# Editing a minibinder against RraB

Our starting design is a 67-residue minibinder, set against the ribonuclease E inhibitor RraB from Colwellia.

Target: MRKITLLTLVLISICGCSTKQINLEPSPFNYLKADQSLIELLIQKGSNAKKVHWVSFMVDCKSQQQVAEIISRAKVVGFDDDYIFYSEKRKLWSSSLSAYMKLNLSEISSFRAKLMPLIPSNSCETVGWGASVEM

Starting binder: MSDPKIKTLEQFLKRFIEFFKEKGIDDPDDAIWFFQKLKERLKRIKKTGKQFVFAFNYEDEPFTFII

Backbone model:
């Protein structure tokens, strides 16, 4: 696997090892390009971008307390949580932080900007976000 | 619409594992991990019949699940 983050590669041919280690170092990931591509894919799959979508940002942490603290702080800035669960194999606690928004880059970026400062980079990471298609 | 032949969460998981294999992700534990992240949405599909596609970014690559 590569550096710790990502579960998946967790993941890809993933290339990966039969076992993987999450890369917890900061990533120079281009969120704007990735977010625009995901919006376009949802529209390609049938979403009407003017409809309200329930958007979920996924977060993984090494400890339950960290996930709980992120959830508590995210609720103050407009998120709801979806679940908390643990994987013994991965040694990770996972949650999703969701909000309702229209499907455009401005709204996705706005919620990301509220969420990312709440996530300690040395022990947690975001996995990504997703939404149901809304026609 | 969801796939009309899927009637249980176990059938969803099996389809999810197959879907991940089609995307080159052969380790079923990865599919199980993401299935757990989506389980509440799958319950909604069973209640409402509403089609959903869940798409997310992973390492600069979007993934899409149609259920």

The binder's second helix lies across the target's sheet, near target Met58, Asp60 and Phe85. Its two strands reach the target helix bearing Leu38, Leu41 and Lys45. Every structure and outcome here is a computational prediction, with nothing measured in the laboratory. Each round edits the parent sequence, meaning the best design so far.

## Round 1: F34Q

Binder Phe34, in the second helix, only grazes target Val127. With F34Q, the binder is predicted to bind less strongly. No reliable pose emerges, perhaps because the ring supports the binder's own fold.

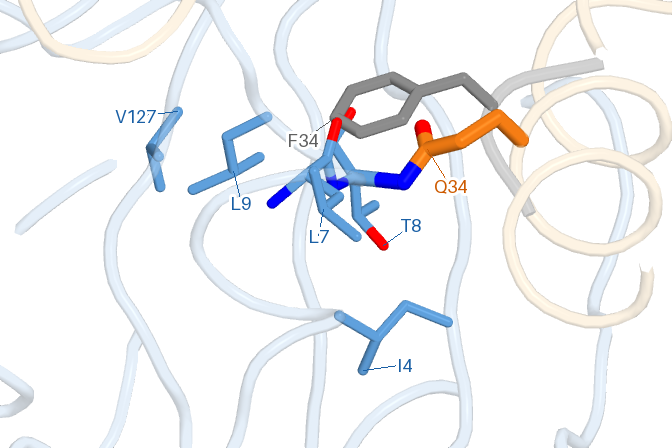
F34Q with target Val127 and Leu7, showing the old side chain in gray, the new in orange and target residues in blue. Here and below, any dashes link polar atoms that lie close in one sampled model; the text goes by what most predictions agree on, which may be fewer bonds.

## Round 2: W33M

Next door, binder Trp33 covers target Asp60, Phe85, Ser87 and Arg90. W33M is likely a wash. The pose shifts, bringing methionine against target Met58, Phe85, Ser94 and Ser95. New backbone hydrogen bonds between strands may offset the loss of binder Lys37's polar contacts.

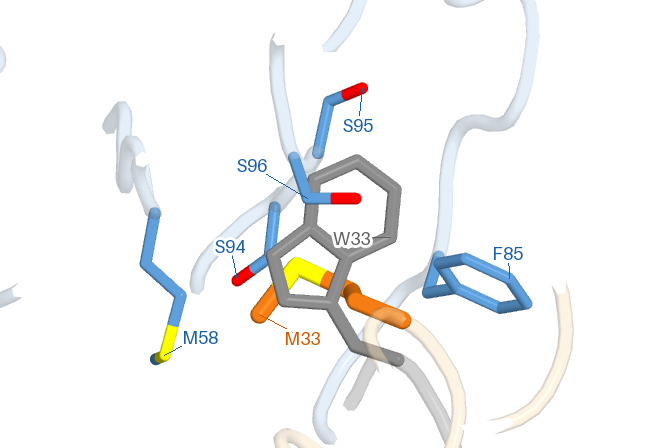
W33M with target Met58, Phe85 and Ser94.

## Round 3: D29N

Binder Asp29, early in that helix, rests against target Lys89. Our predicted call on D29N: it reduces binding. The complex has no dependable pose, suggesting that negative charge matters beside this lysine.

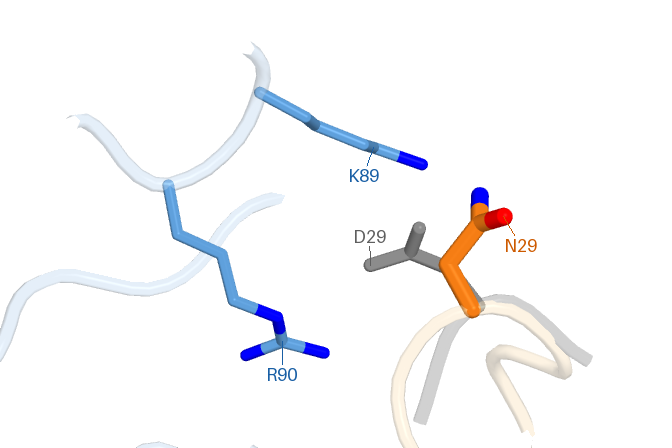
D29N with target Lys89 and Arg90.

## Round 4: A55S

On the first strand, binder Ala55 touches target Leu38. A55S presumably makes a binder superior to the parent, and we carry it forward. Serine keeps that contact and, in a shifted pose, its backbone hydrogen-bonds to that of target Trp129. Better strand pairing may explain the gain.

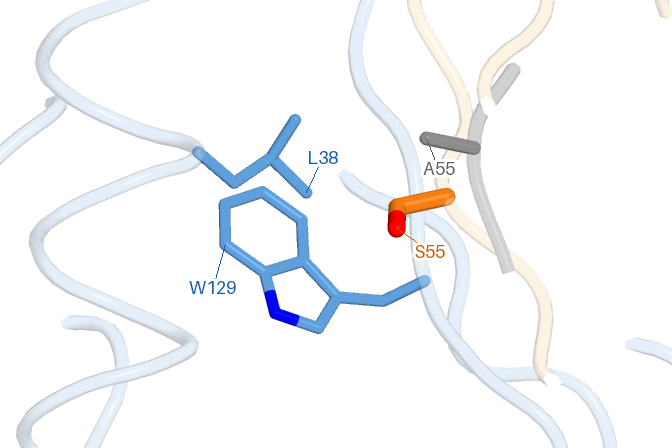
A55S with target Leu38 and Trp129.

## Round 5: K37H

Binder Lys37, in mid-helix, forms a salt bridge with target Asp60, hydrogen-bonds to Ser94 and Tyr83, and touches Phe85. Given K37H, we expect weaker binding. Histidine hydrogen-bonds to target Asp60, but the salt bridge goes, as does the one from binder Asp27 to target Lys89. Together those losses may be the cost.

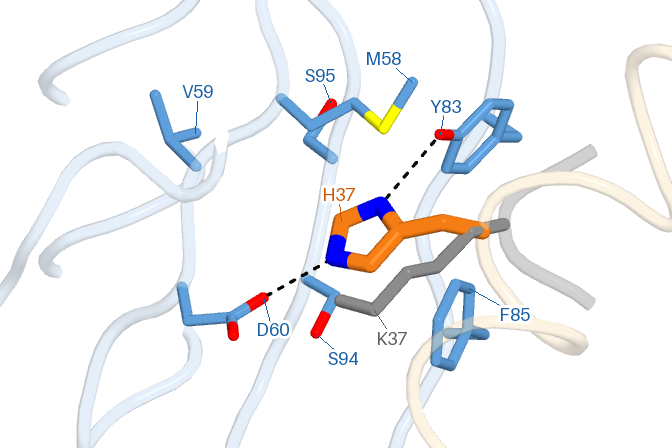
K37H with target Asp60, Tyr83, Phe85 and Ser94.

## Round 6: S55I

Binder Ser55 touches target Leu38 and pairs with Trp129's backbone. S55I is likely a setback. Isoleucine keeps both interactions, but binder Phe56 leaves target Val127. A branched, greasy side chain may fit this strand edge poorly.

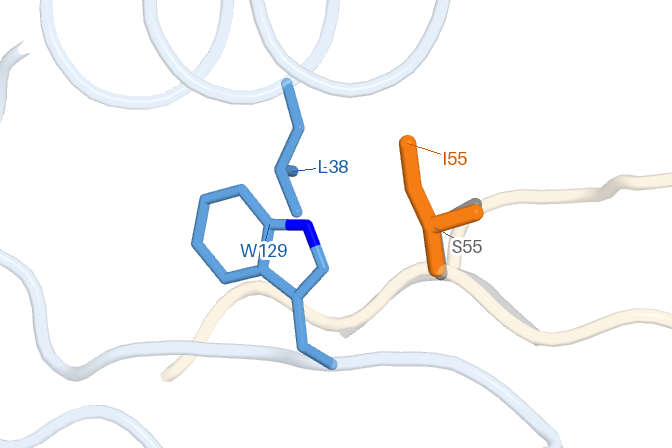
S55I with target Leu38 and Trp129.

## Round 7: E40K

Binder Glu40, further along the helix, lies against target Tyr83. The prediction for E40K is essentially no change. Lysine hydrogen-bonds to the backbone of target Asp82, while binder Arg41 and Arg44 lose contacts, a seemingly even trade.

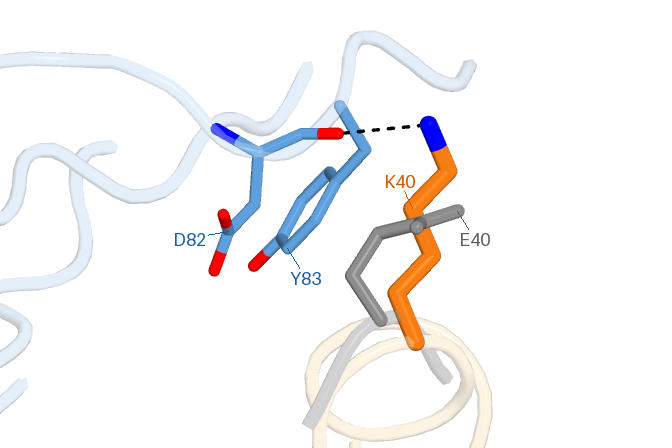
E40K with target Asp82 and Tyr83.

## Round 8: V53M

On the first strand, binder Val53 nestles against target Leu38, Leu41 and Leu42, its backbone paired with Ala131. V53M presumably leaves the binder inferior to the parent. Methionine trades target Leu38 for Lys45, displacing binder Ile66's contact there. Compact valine probably fits these leucines better.

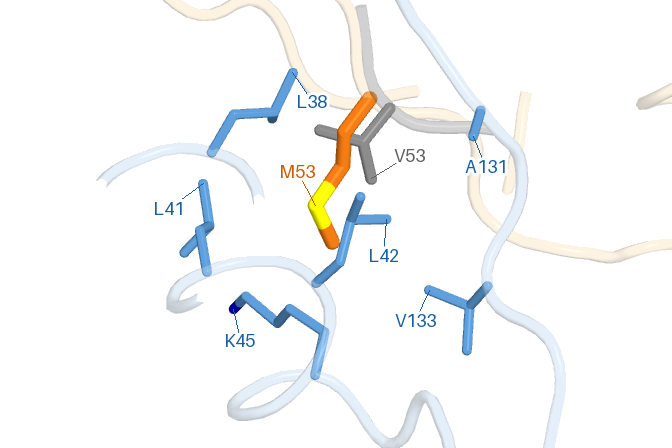
V53M with target Leu38, Leu41, Leu42 and Lys45.

## Round 9: Q51P/F54I/E61F

Binder Gln51, in a loop, pairs with target Val133; Phe54, on the first strand, touches target Met58, Trp129 and Gly130; Glu61, on the second, has no lasting partner. Edited together, they give weaker predicted binding. The pose shifts: proline keeps its pairing, Phe61 finds no steady contact, and isoleucine loses target Trp129. That loss may matter, but no edit is isolated.

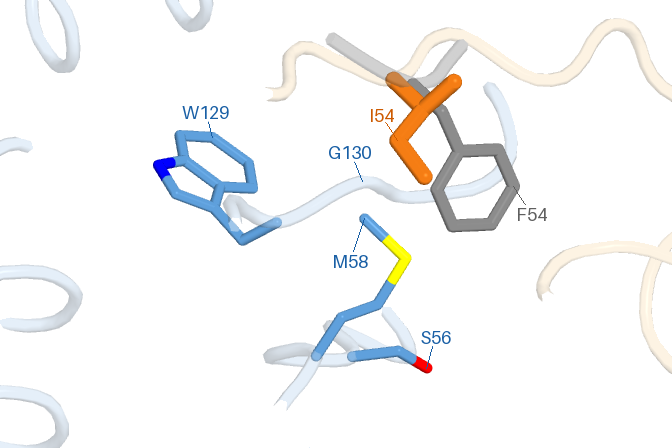
F54I with target Met58, Trp129 and Gly130.

## Round 10: D29Y

Binder Asp29 now forms a salt bridge with target Lys89. D29Y is likely a major setback. Tyrosine, like asparagine, yields no trustworthy pose, again pointing to the missing charge.

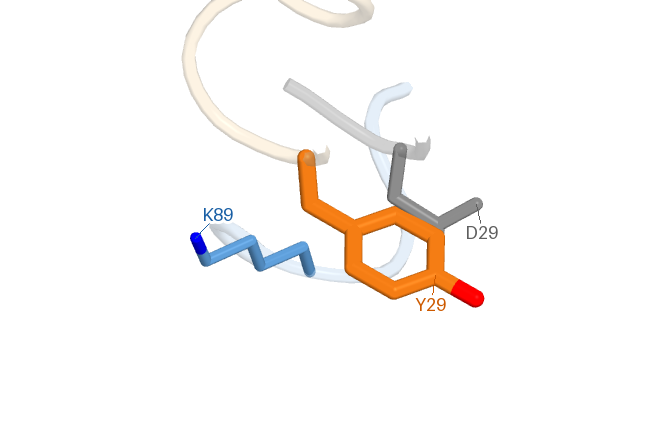
D29Y with target Lys89.

## Round 11: L38V/E40K/P62L

In the binder's helix, Leu38 brushes target Met58 and Glu40 meets target Tyr83; on the second strand, Pro62 has no steady partner. The predicted call: this trio enhances binding, so it becomes the parent. In a shifted pose, Val38 sits clear, Lys40 engages target Asp82, and Leu62 reaches target Phe29 and Ala34. That new hydrophobic contact is a plausible contributor, since E40K alone changes little, but we cannot assign credit.

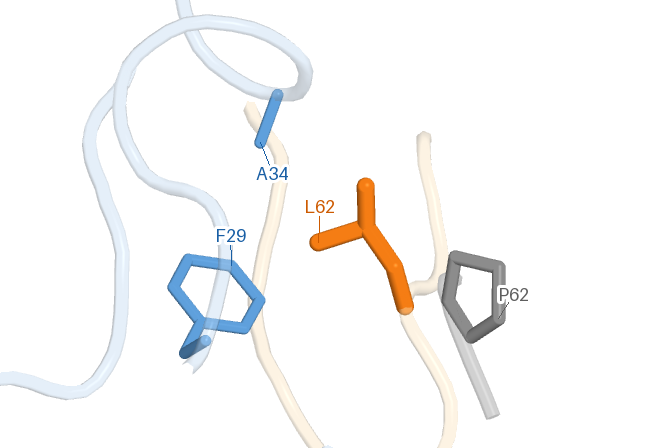
P62L with target Phe29 and Ala34.

## Round 12: S55N

Binder Ser55 now meets the target only through backbone pairing with Trp129. S55N presumably puts the binder ahead of the parent, and we keep it. Asparagine preserves the pairing, touches target Leu38 and adds a side-chain hydrogen bond to Trp129's backbone. An exposed strand edge probably rewards such a polar group, which isoleucine lacks.

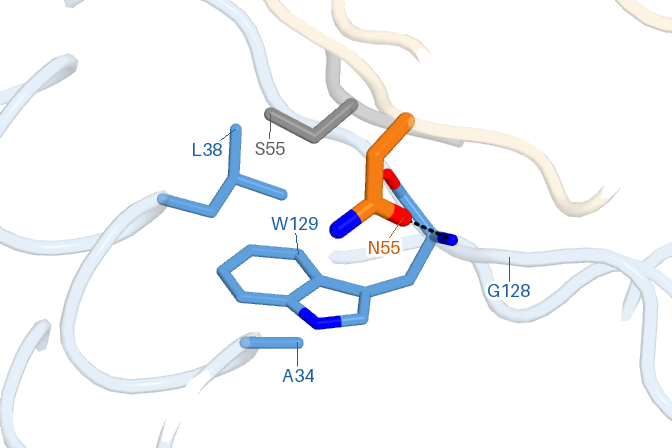
S55N with target Leu38 and Trp129.

## Round 13: D27M/K37N/F54L

Binder Asp27, in a loop, forms a salt bridge with target Lys89, and Lys37 forms one with target Asp60 amid its other sheet contacts. Binder Phe54 lightly touches target Leu38, Met58, Trp129 and Gly130. With these edits, predicted binding is far weaker. No credible pose remains; removing both charges may be responsible, though F54L could contribute.

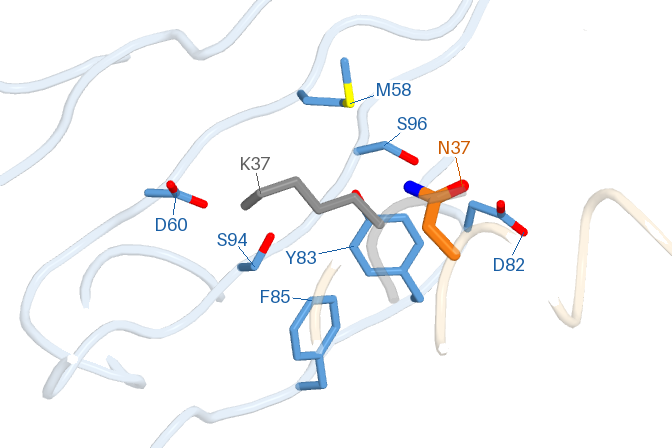
K37N with target Met58, Asp60, Phe85 and Ser94.

## Round 14: W33L

Binder Trp33 now spans target Asp60, Phe85, Ser87, Arg90, Leu92 and Ser94. W33L is likely a large step backward. Leucine retains only target Phe85 and Arg90. It seems too short for this broad surface, whereas flexible methionine found other contacts in a shifted pose.

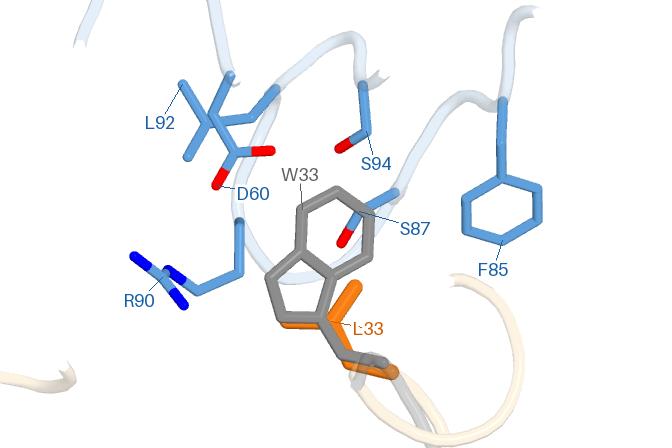
W33L with target Asp60, Phe85, Arg90 and Leu92.

## Round 15: I66V

Binder Ile66, on the second strand, leans on target Leu41 and Lys45. For I66V, we predict little effect on binding. Valine keeps both contacts, so the extra carbon appears dispensable, and the parent stands.

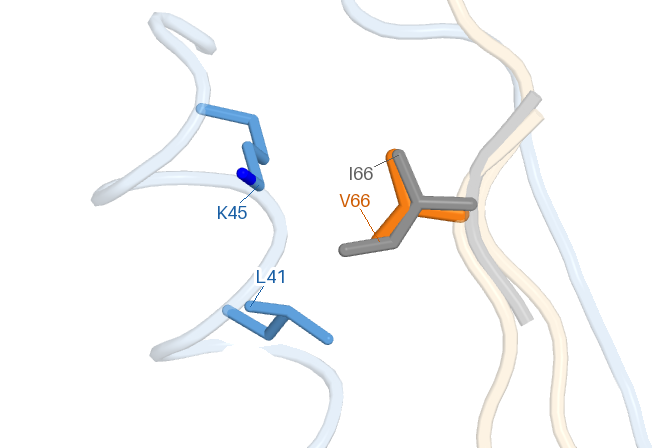
I66V with target Leu41 and Lys45.

## Round 16: R41D

In the helix, binder Arg41 hydrogen-bonds to target Ser56 and the backbone of Trp54. R41D presumably makes the binder superior to the parent, and it stays. Aspartate keeps only the Ser56 bond, while binder Asp30 takes over Asp29's salt bridge to target Lys89. The local contacts do not explain the gain.

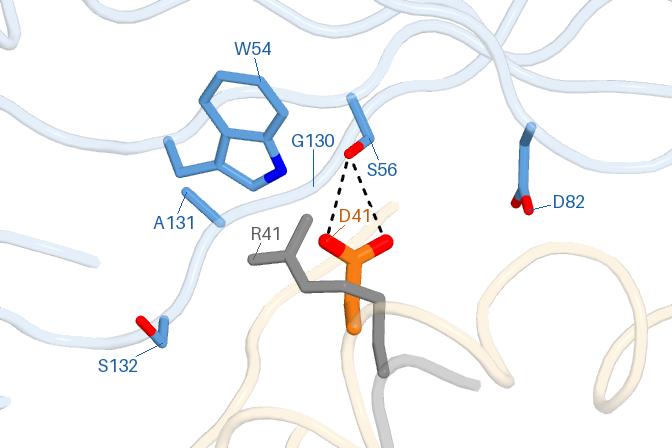
R41D with target Trp54 and Ser56.

## Round 17: K37H

In this parent, binder Lys37 bridges to target Asp60, hydrogen-bonds to Ser94 and touches Met58 and Phe85. With K37H, the binder is expected to bind about as strongly. Histidine hydrogen-bonds to target Asp60 and Ser96, and this time no contacts are lost elsewhere, which may explain the difference from round 5. We retain lysine.

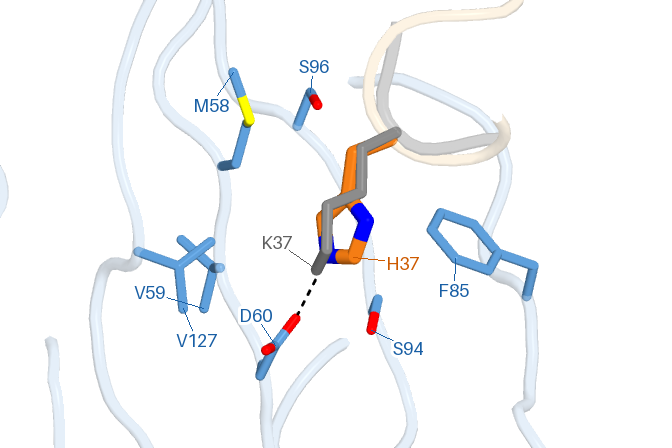
K37H with target Met58, Asp60, Phe85 and Ser96.

## What this target wants

The best design carries L38V/E40K/R41D/A55N/P62L relative to the start, and is predicted to bind far better, with a confidently modelled interface.

Final binder: MSDPKIKTLEQFLKRFIEFFKEKGIDDPDDAIWFFQKVKKDLKRIKKTGKQFVFNFNYEDELFTFII

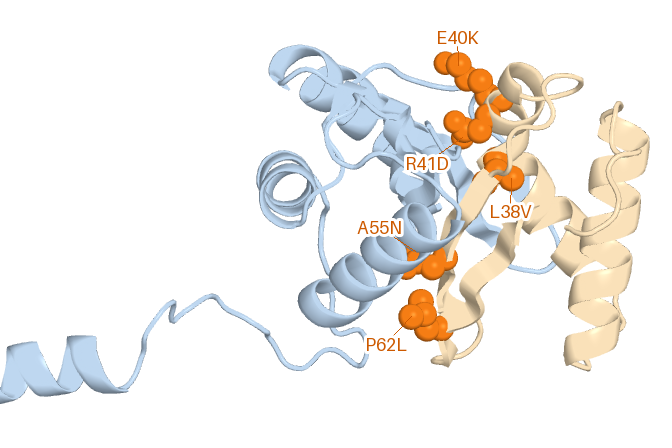
The final complex, with the target pale blue, the binder pale orange and side chains changed from the start as orange spheres.

Along the binder's helix, the predictions favor a broad side chain at 33, with tryptophan covering target Phe85 and its neighbors, and lysine at 37 facing target Asp60. Methionine at 33 and histidine at 37 are each tolerated in one setting. Acidic residues at 27, 29 and 30 suit the region of target Lys89 and Arg90. Aspartate is preferred to arginine at 41, and Lys40 ends up beside the target's acidic loop at Asp80.

Along the strands, the predictions favor backbone pairing with target Trp129, Ala131 and Val133, compact valine at 53, and a small polar residue at 55, best of all asparagine. Isoleucine or valine serves at 66, and Leu62 against target Phe29 may help.

They argue against removing the charge at binder position 29, and against leucine at 33, glutamine at 34, methionine at 53 and isoleucine at 55. Both combinations that replace binder Phe54 also fare worse, though its own share remains uncertain.